Biochemist: The target is a peptidase S24-like protein from Bacillota: MTEIGIDDGDLVLIRQQDHADEGQIVVALVEREDATLKRYFPEPKKKRIRLHPENSSMADIYADAKDVIIQGVAVKVIKVNDLS

The starting nanobody, numbered sequentially like the target, is: QVQLQESGGGLVQAGGSLRLSCAASGRTSNLQNMGWFRQAPGTEREFVAAIIIRGGTTYYADSVKGRFTISIDKAKNTVYLQMNSLKPEDTAVYYCAAGDVRGGAIVFRYWGQGTQVTVSS

The two are predicted to dock like this:
Amino acid sequence: MTEIGIDDGDLVLIRQQDHADEGQIVVALVEREDATLKRYFPEPKKKRIRLHPENSSMADIYADAKDVIIQGVAVKVIKVNDLS
Amino acid sequence: QVQLQESGGGLVQAGGSLRLSCAASGRTSNLQNMGWFRQAPGTEREFVAAIIIRGGTTYYADSVKGRFTISIDKAKNTVYLQMNSLKPEDTAVYYCAAGDVRGGAIVFRYWGQGTQVTVSS
């Protein structure tokens, strides 16, 4: 899956919903903390979710599936550097 | 959560002005940005303007720079869009949006129902 990442100053349009498909960029709560813009990779056999940062070299975050609450998915990213 | 209610839309002659308002209610203490988008029939929703609440920084689409001004009344949790020198191509449904800043990205997750602006020639 090759999608353009999210950089500082980009605009991200979120559709509020409680579910996501693999690879979508989500807004979520992880252990009751406001979530980050991360790609959603469920691992059902391990009952966990891998969340992959889009705009940094930070390591993936793994959380128990029960601790992840999806609040929405990104439906559009407007790249400030690509606007011309 | 957060509810956004737009007002101020209508029919106006080209060259005219309108001021849109958007009042935010509910759990507004976590909002960090508000803005305006628009959508004409058969097109994608287009960015118009945004404001970062704390510092007052504003952003505009090139197509509206110099004609539109976004502002905020923090006490009323209300954002405004002053639209001057209106053109027929400004005709669209205007949506208020709000959200927060994540990792430097400006996120819009709450949306109003929209207000129609029609600019006649």
């Amino acid at each position: 899956m090759t999608e353009i990442g999210i950089d500082d100053g980009d605009l991200v349009l979120i559709r509020q919903q409680d579910h996501a498909d693999e690879g979508q960029i989500v807004v979520a709560l992880v252990e009751r903390e406001d979530a980050t813009l991360k790609r959603y990779f469920p691992e059902p056999k391990k009952k966990r979710i891998r969340l992959h940062p889009e705009n940094s070299s930070m390591a993936d975050i793994y959380a128990d599936a029960k601790d992840v609450i999806i609040q929405g998915v990104a439906v559009k990213v407007i790249k400030v550097n690509d606007l011309s | 959560q957060v509810q956004l209610q737009e007002s101020g839309g209508g029919l106006v002659q080209a060259g005219g002005s309108l001021r849109l308002s958007c009042a935010a209610s509910g759990r507004t203490s976590n909002l960090q940005n508000m803005g305006w988008f628009r959508q004409a029939p058969g097109t994608e929703r287009e960015f118009v303007a945004a404001i970062i609440i704390r510092g007052g920084t504003t952003y505009y689409a090139d197509s509206v720079k110099g004609r539109f001004t976004i502002s905020i009344d923090k006490a009323k949790n209300t954002v405004y869009l002053q639209m001057n020198s209106l053109k027929p191509e400004d005709t669209a449904v205007y949506y208020c949006a709000a959200g927060d800043v994540r990792g430097g990205a400006i996120v819009f997750r709450y949306w109003g129902q929209g207000t129609q602006v029609t600019v006649s020639s």

Structural biologist: Every structure and binding outcome here is a prediction, with no measurements behind it.

Biochemist: Is A105Y, in the binder's CDR3, tolerated without loss of affinity?

Structural biologist: No, predicted affinity falls sharply. A105 lightly brushes target I6, D7, G9, D10, V12 and L37, whereas the tyrosine variant has no reliable pose. The ring may be too large for that space.

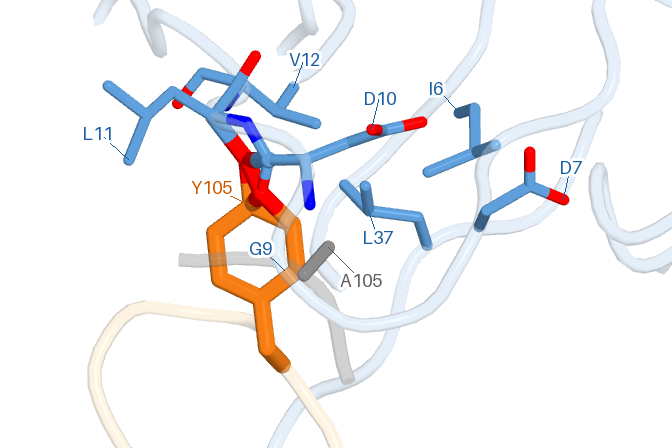
A105Y near target I6, D7, V12 and L37, with the old side chain gray, the new one orange and target residues blue. These views use one predicted model apiece and draw its polar contacts as dashes; some don't hold up in repeat predictions, and the text doesn't count them.

Biochemist: If A105L/V107N were made, would binding suffer?

Structural biologist: Yes, predicted binding suffers badly, and the binder cannot be placed with confidence. Leucine adds bulk at 105, while asparagine puts a polar amide where V107 rests on target I14. Either could be responsible.

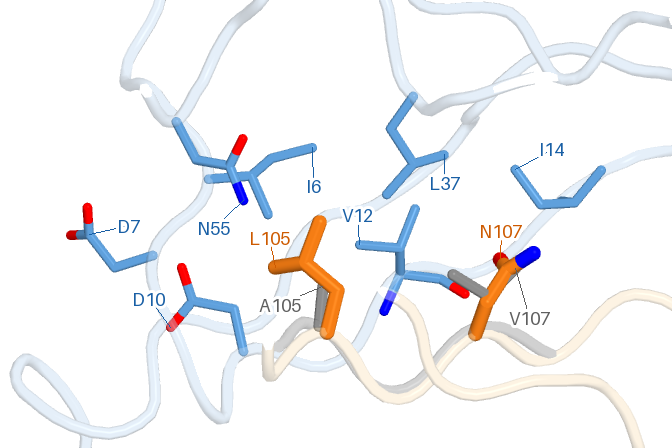
A105L/V107N laid onto the earlier design's pose, near target I6, V12, I14 and L37.

Biochemist: If we introduced I106T, should we expect the binder to improve?

Structural biologist: No, expect no meaningful change. Like isoleucine, threonine lies against target L11 and forms backbone hydrogen bonds with target D10 and V12. Those bonds need no particular side chain, which may explain the tolerance. We keep I106.

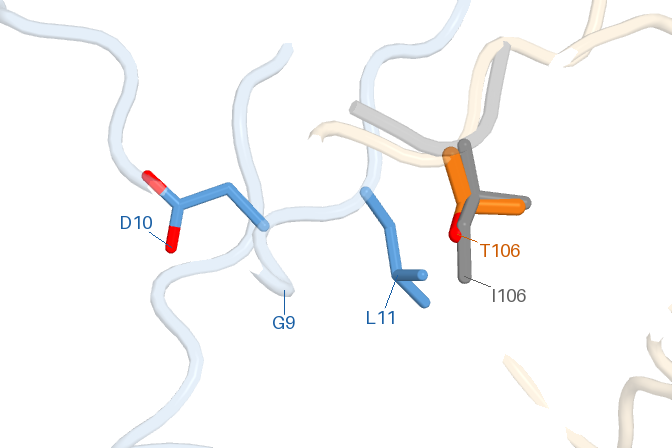
I106T beside target G9, D10 and L11.

Biochemist: Evaluate R109Y: better binder, worse binder, or equivalent?

Structural biologist: A better binder in the predictions, and now the running best. Arginine packs against target I14. Tyrosine does too, but also contacts target Q16 and Q71, hydrogen-bonding through its backbone to Q16 and to the backbone of Q71. Those contacts may help, or the benefit may come from shedding a long, charged side chain.

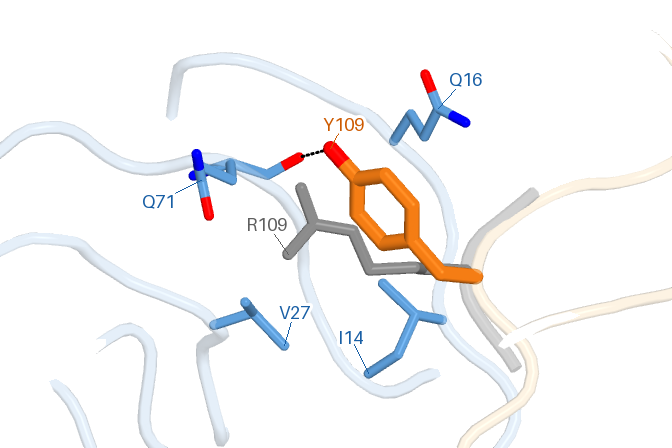
R109Y with target I14, Q16, V27 and Q71.

Biochemist: With Y109 in place, is A105Y/F108M good or bad for binding?

Structural biologist: Very bad, as modelled, with no dependable pose. F108 normally sits against target L11, and its backbone pairs with the target strand at V12 and I14. Since A105Y is already damaging by itself in the starting design, this says little about methionine.

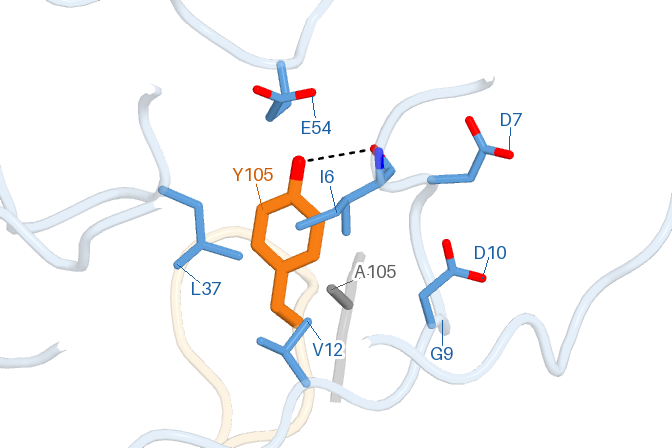
A105Y near target I6, D7, L37 and E54.

Biochemist: Is A105Y alone tolerated on the running best?

Structural biologist: No, computed affinity drops. Here the tyrosine does find a place, against target I6, D7, L37 and E54, and hydrogen-bonds to the backbone of I6. That is more contact than alanine makes, so perhaps fitting the ring in strains the loop.

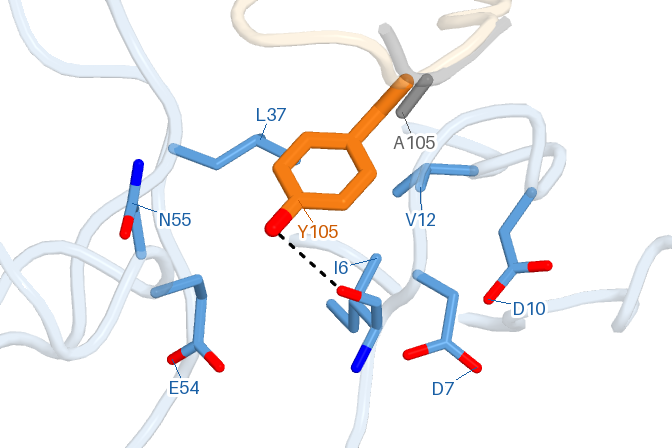
A105Y among target I6, D7, L37 and E54.

Biochemist: Would binding suffer if I106V were made?

Structural biologist: No, it is predicted to hold steady. Valine preserves the backbone bonds to target D10 and V12 and the packing on target L11. A smaller branched side chain seems sufficient but offers no advantage, so I106 stays.

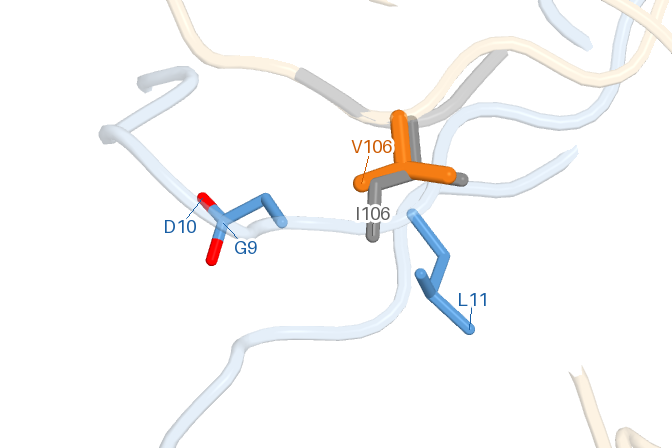
I106V next to target G9, D10 and L11.

Biochemist: Should we expect an improvement from F108L/Y109W?

Structural biologist: No, expect a decline. L108 retains the backbone pairing but leans on target L13 instead of L11. W109 keeps tyrosine's packing and adds target V27, yet loses the hydrogen bond to the backbone of target Q71. This variant cannot tell us which change matters.

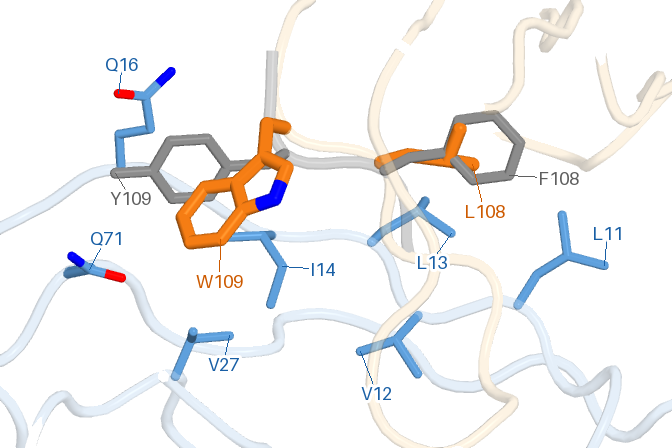
F108L/Y109W along target L11, L13, I14, Q16, V27 and Q71.

Biochemist: How does F108V compare: better, worse, or equivalent?

Structural biologist: Far worse by prediction, and no convincing complex emerges. Valine is short and branches right beside the backbone, so it probably cannot cover target L11 as phenylalanine does.

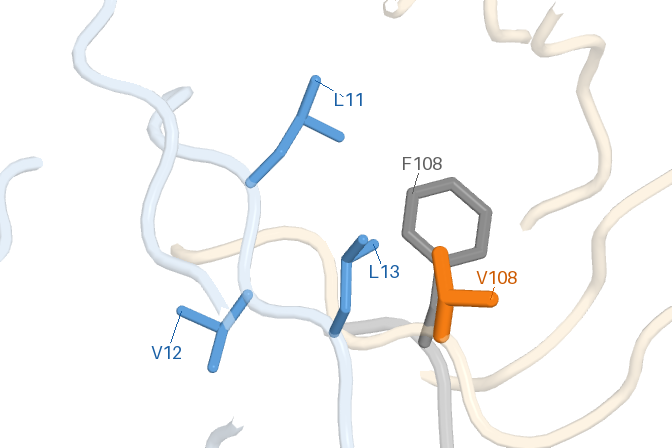
F108V by target L11, V12 and L13.

Biochemist: Good or bad for binding: F108L on its own?

Structural biologist: Very bad in the modelling, again without a trustworthy pose. Being hydrophobic is apparently not enough at 108; shape and reach toward target L11 may matter too. The milder decline with F108L/Y109W suggests that tryptophan partly cushions this swap.

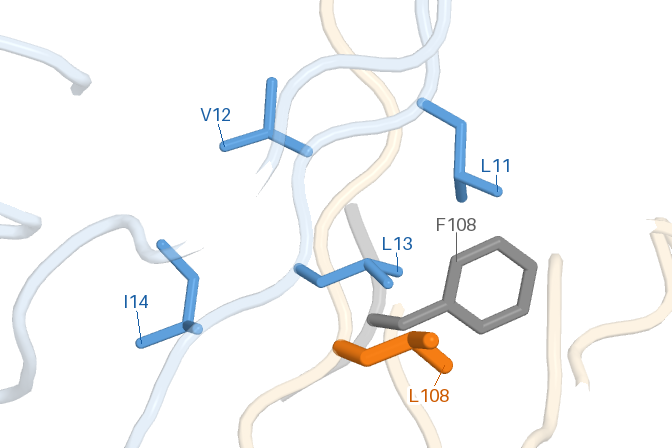
F108L by target L11, V12, L13 and I14.

Biochemist: Is I106V/F108L tolerated?

Structural biologist: No, predicted affinity drops steeply and the pose is uncertain. Both swaps shrink side chains that rest on target L11. Separately, I106V is neutral and F108L very harmful, so leucine is the likely cause.

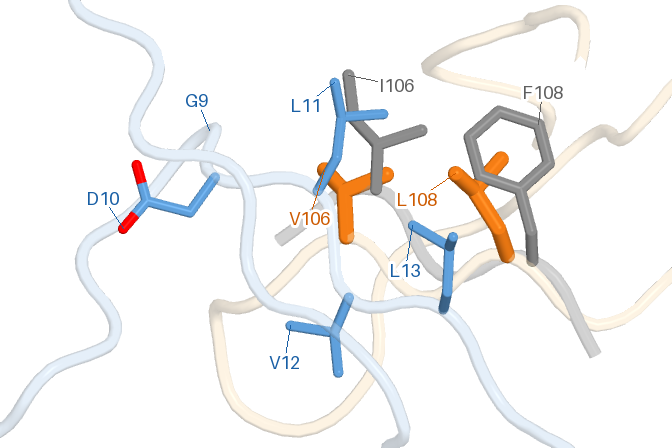
I106V/F108L alongside target D10, L11, V12 and L13.

Biochemist: If G104P/F108M were made, would binding suffer?

Structural biologist: No, predicted binding actually improves, and both swaps enter the running best. P104 keeps glycine's backbone hydrogen bond with target G9 and adds packing against target D8 and E54. M108 preserves phenylalanine's contact with target L11 and its strand pairing. Binder F37 also gains target L11, and binder V101 gains target V27 and T36. Proline may stiffen the loop while flexible methionine adapts to the surface, but neither is tested alone.

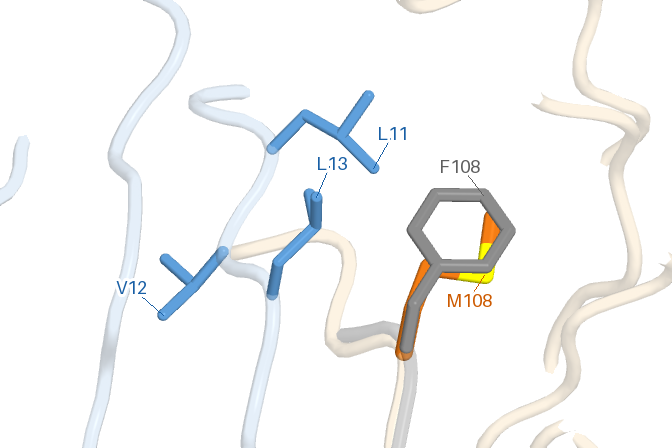
F108M against target L11, V12 and L13.

Biochemist: If we added G103K/Y109H to that, should we expect the binder to improve?

Structural biologist: No, expect a steep decline. G103 grazes target E54, but lysine finds no lasting partner despite that nearby acid. H109 touches target I14 and V27 while giving up tyrosine's contacts with target Q16 and Q71. The neighbouring binder residues P104 and A105 also lose hold of target E54. Replacing glycine may disturb the loop, though the two swaps cannot be separated.

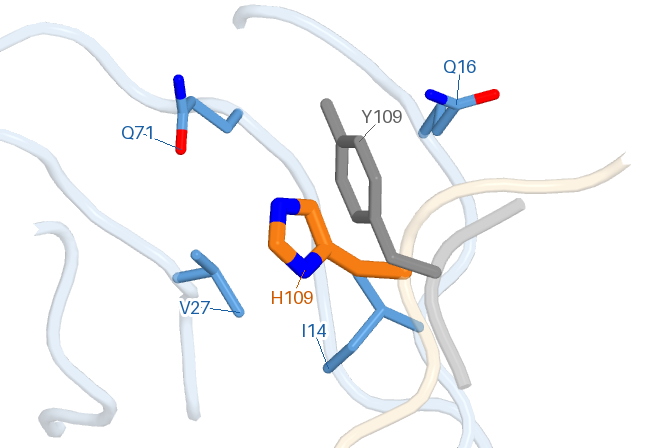
Y109H with target I14, Q16, V27 and Q71.

Biochemist: Evaluate Y109T: better, worse, or equivalent?

Structural biologist: Better, according to the predictions, so it becomes the running best. Threonine only skims target I14, Q16, V27 and Q71, without tyrosine's hydrogen bonds. Binder V101 picks up target A35, but P104 and A105 lose target E54, and V107 loses target L37. The contacts do not explain the gain, though they suggest tyrosine's bonds are dispensable.

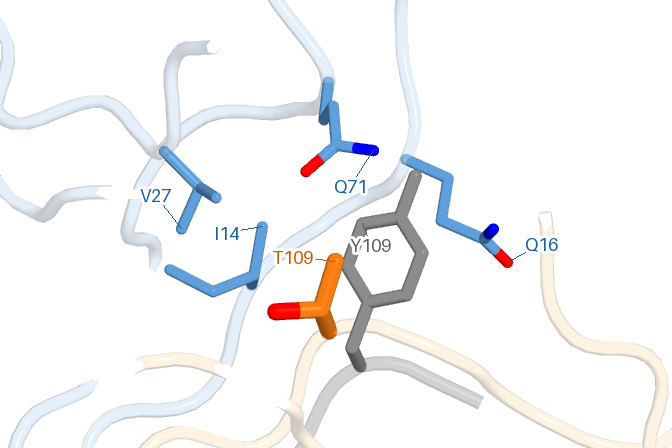
Y109T near target I14, Q16, V27 and Q71.

Biochemist: With T109 carried forward, is V101F/M108W good or bad for binding?

Structural biologist: Very bad, as computed. F101 keeps target A35 and T36 but trades V27 for L37. W108 retains the backbone pairing and target L13, yet loses target L11. That echoes leucine at 108, although either of these large rings could be the problem.

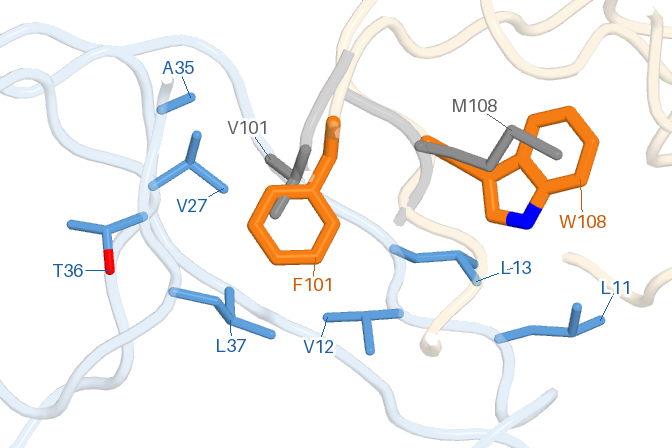
V101F/M108W with target L11, L13, V27, A35, T36 and L37.

Biochemist: Is A105Y tolerated now that the loop has P104, M108 and T109?

Structural biologist: No, predicted affinity falls a long way. Tyrosine presses against target I6, D7, D8 and L37, where alanine makes only glancing contact with its surroundings. The swap hurts in every background tried, which suggests this spot suits a small residue.

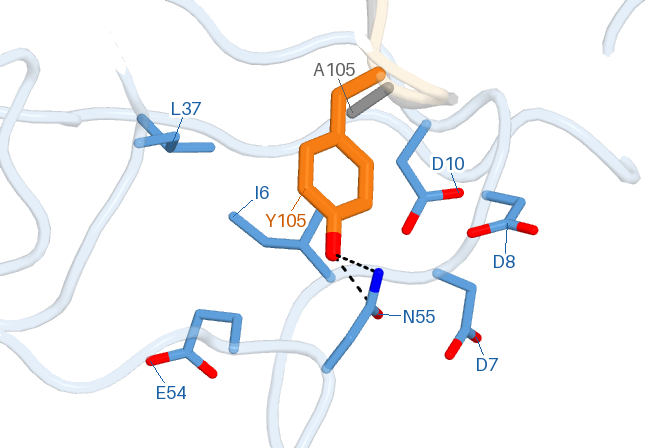
A105Y among target I6, D7, D8 and L37.

Biochemist: Would binding suffer with Y59T/R102Y?

Structural biologist: Yes, heavily in the predictions, and no credible pose remains. Y59, in CDR2, rests on target L83, which threonine may be too short to reach. R102 now only brushes target D34 and A35, but tyrosine removes a positive charge near that aspartate. The effects cannot be disentangled.

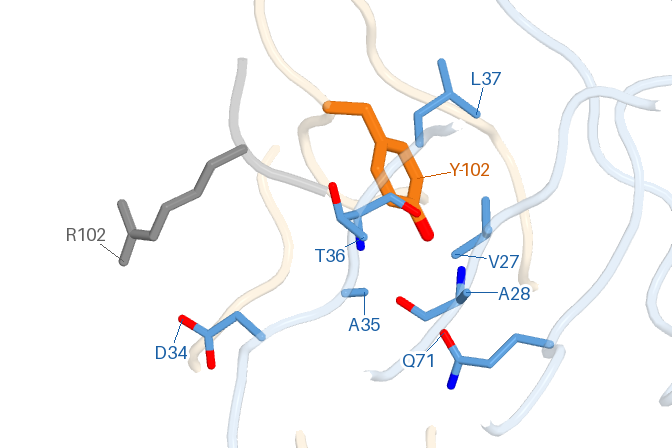
R102Y laid onto the earlier design's pose, near target D34, A35 and T36.

Biochemist: Which design comes out best overall?

Structural biologist: The one carrying G104P/F108M/Y109T. It is predicted to bind far better than the start, with moderate confidence in its interface. Its sequence is: QVQLQESGGGLVQAGGSLRLSCAASGRTSNLQNMGWFRQAPGTEREFVAAIIIRGGTTYYADSVKGRFTISIDKAKNTVYLQMNSLKPEDTAVYYCAAGDVRGPAIVMTYWGQGTQVTVSS

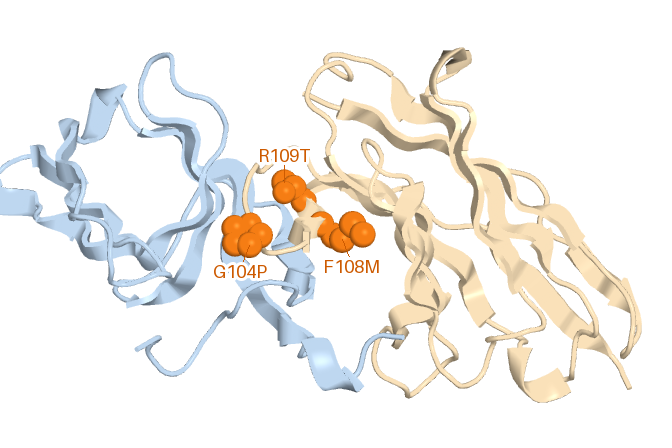
The final complex, with the target pale blue, the binder pale orange and side chains that differ from the start as orange spheres.

Biochemist: What does this target want from a binder?

Structural biologist: The predictions favor a CDR3 that pairs its backbone with the target's, using P104 at G9, I106 at D10 and V12, and M108 at V12 and I14. Hydrophobic side chains cover that strand: binder F37, F47, I106 and M108 meet target L11, binder F37, M108 and W111 meet target L13, and binder V107 meets target I14. Around this core, binder V101 rests on target V27, A35 and T36, binder Y59 rests on target L83, and binder E44 forms a salt bridge with target K76.

Binder position 108 does best with methionine or phenylalanine, both of which reach target L11, and methionine succeeds alongside P104. Position 106 accepts isoleucine, valine or threonine. At 109, small, uncharged threonine beats tyrosine, which beats arginine, and 105 is best left as alanine. The predictions argue against tyrosine at 105 and leucine or valine at 108. The paired swaps A105L/V107N, G103K/Y109H, V101F/M108W and Y59T/R102Y are also worth avoiding, though their individual effects remain unresolved.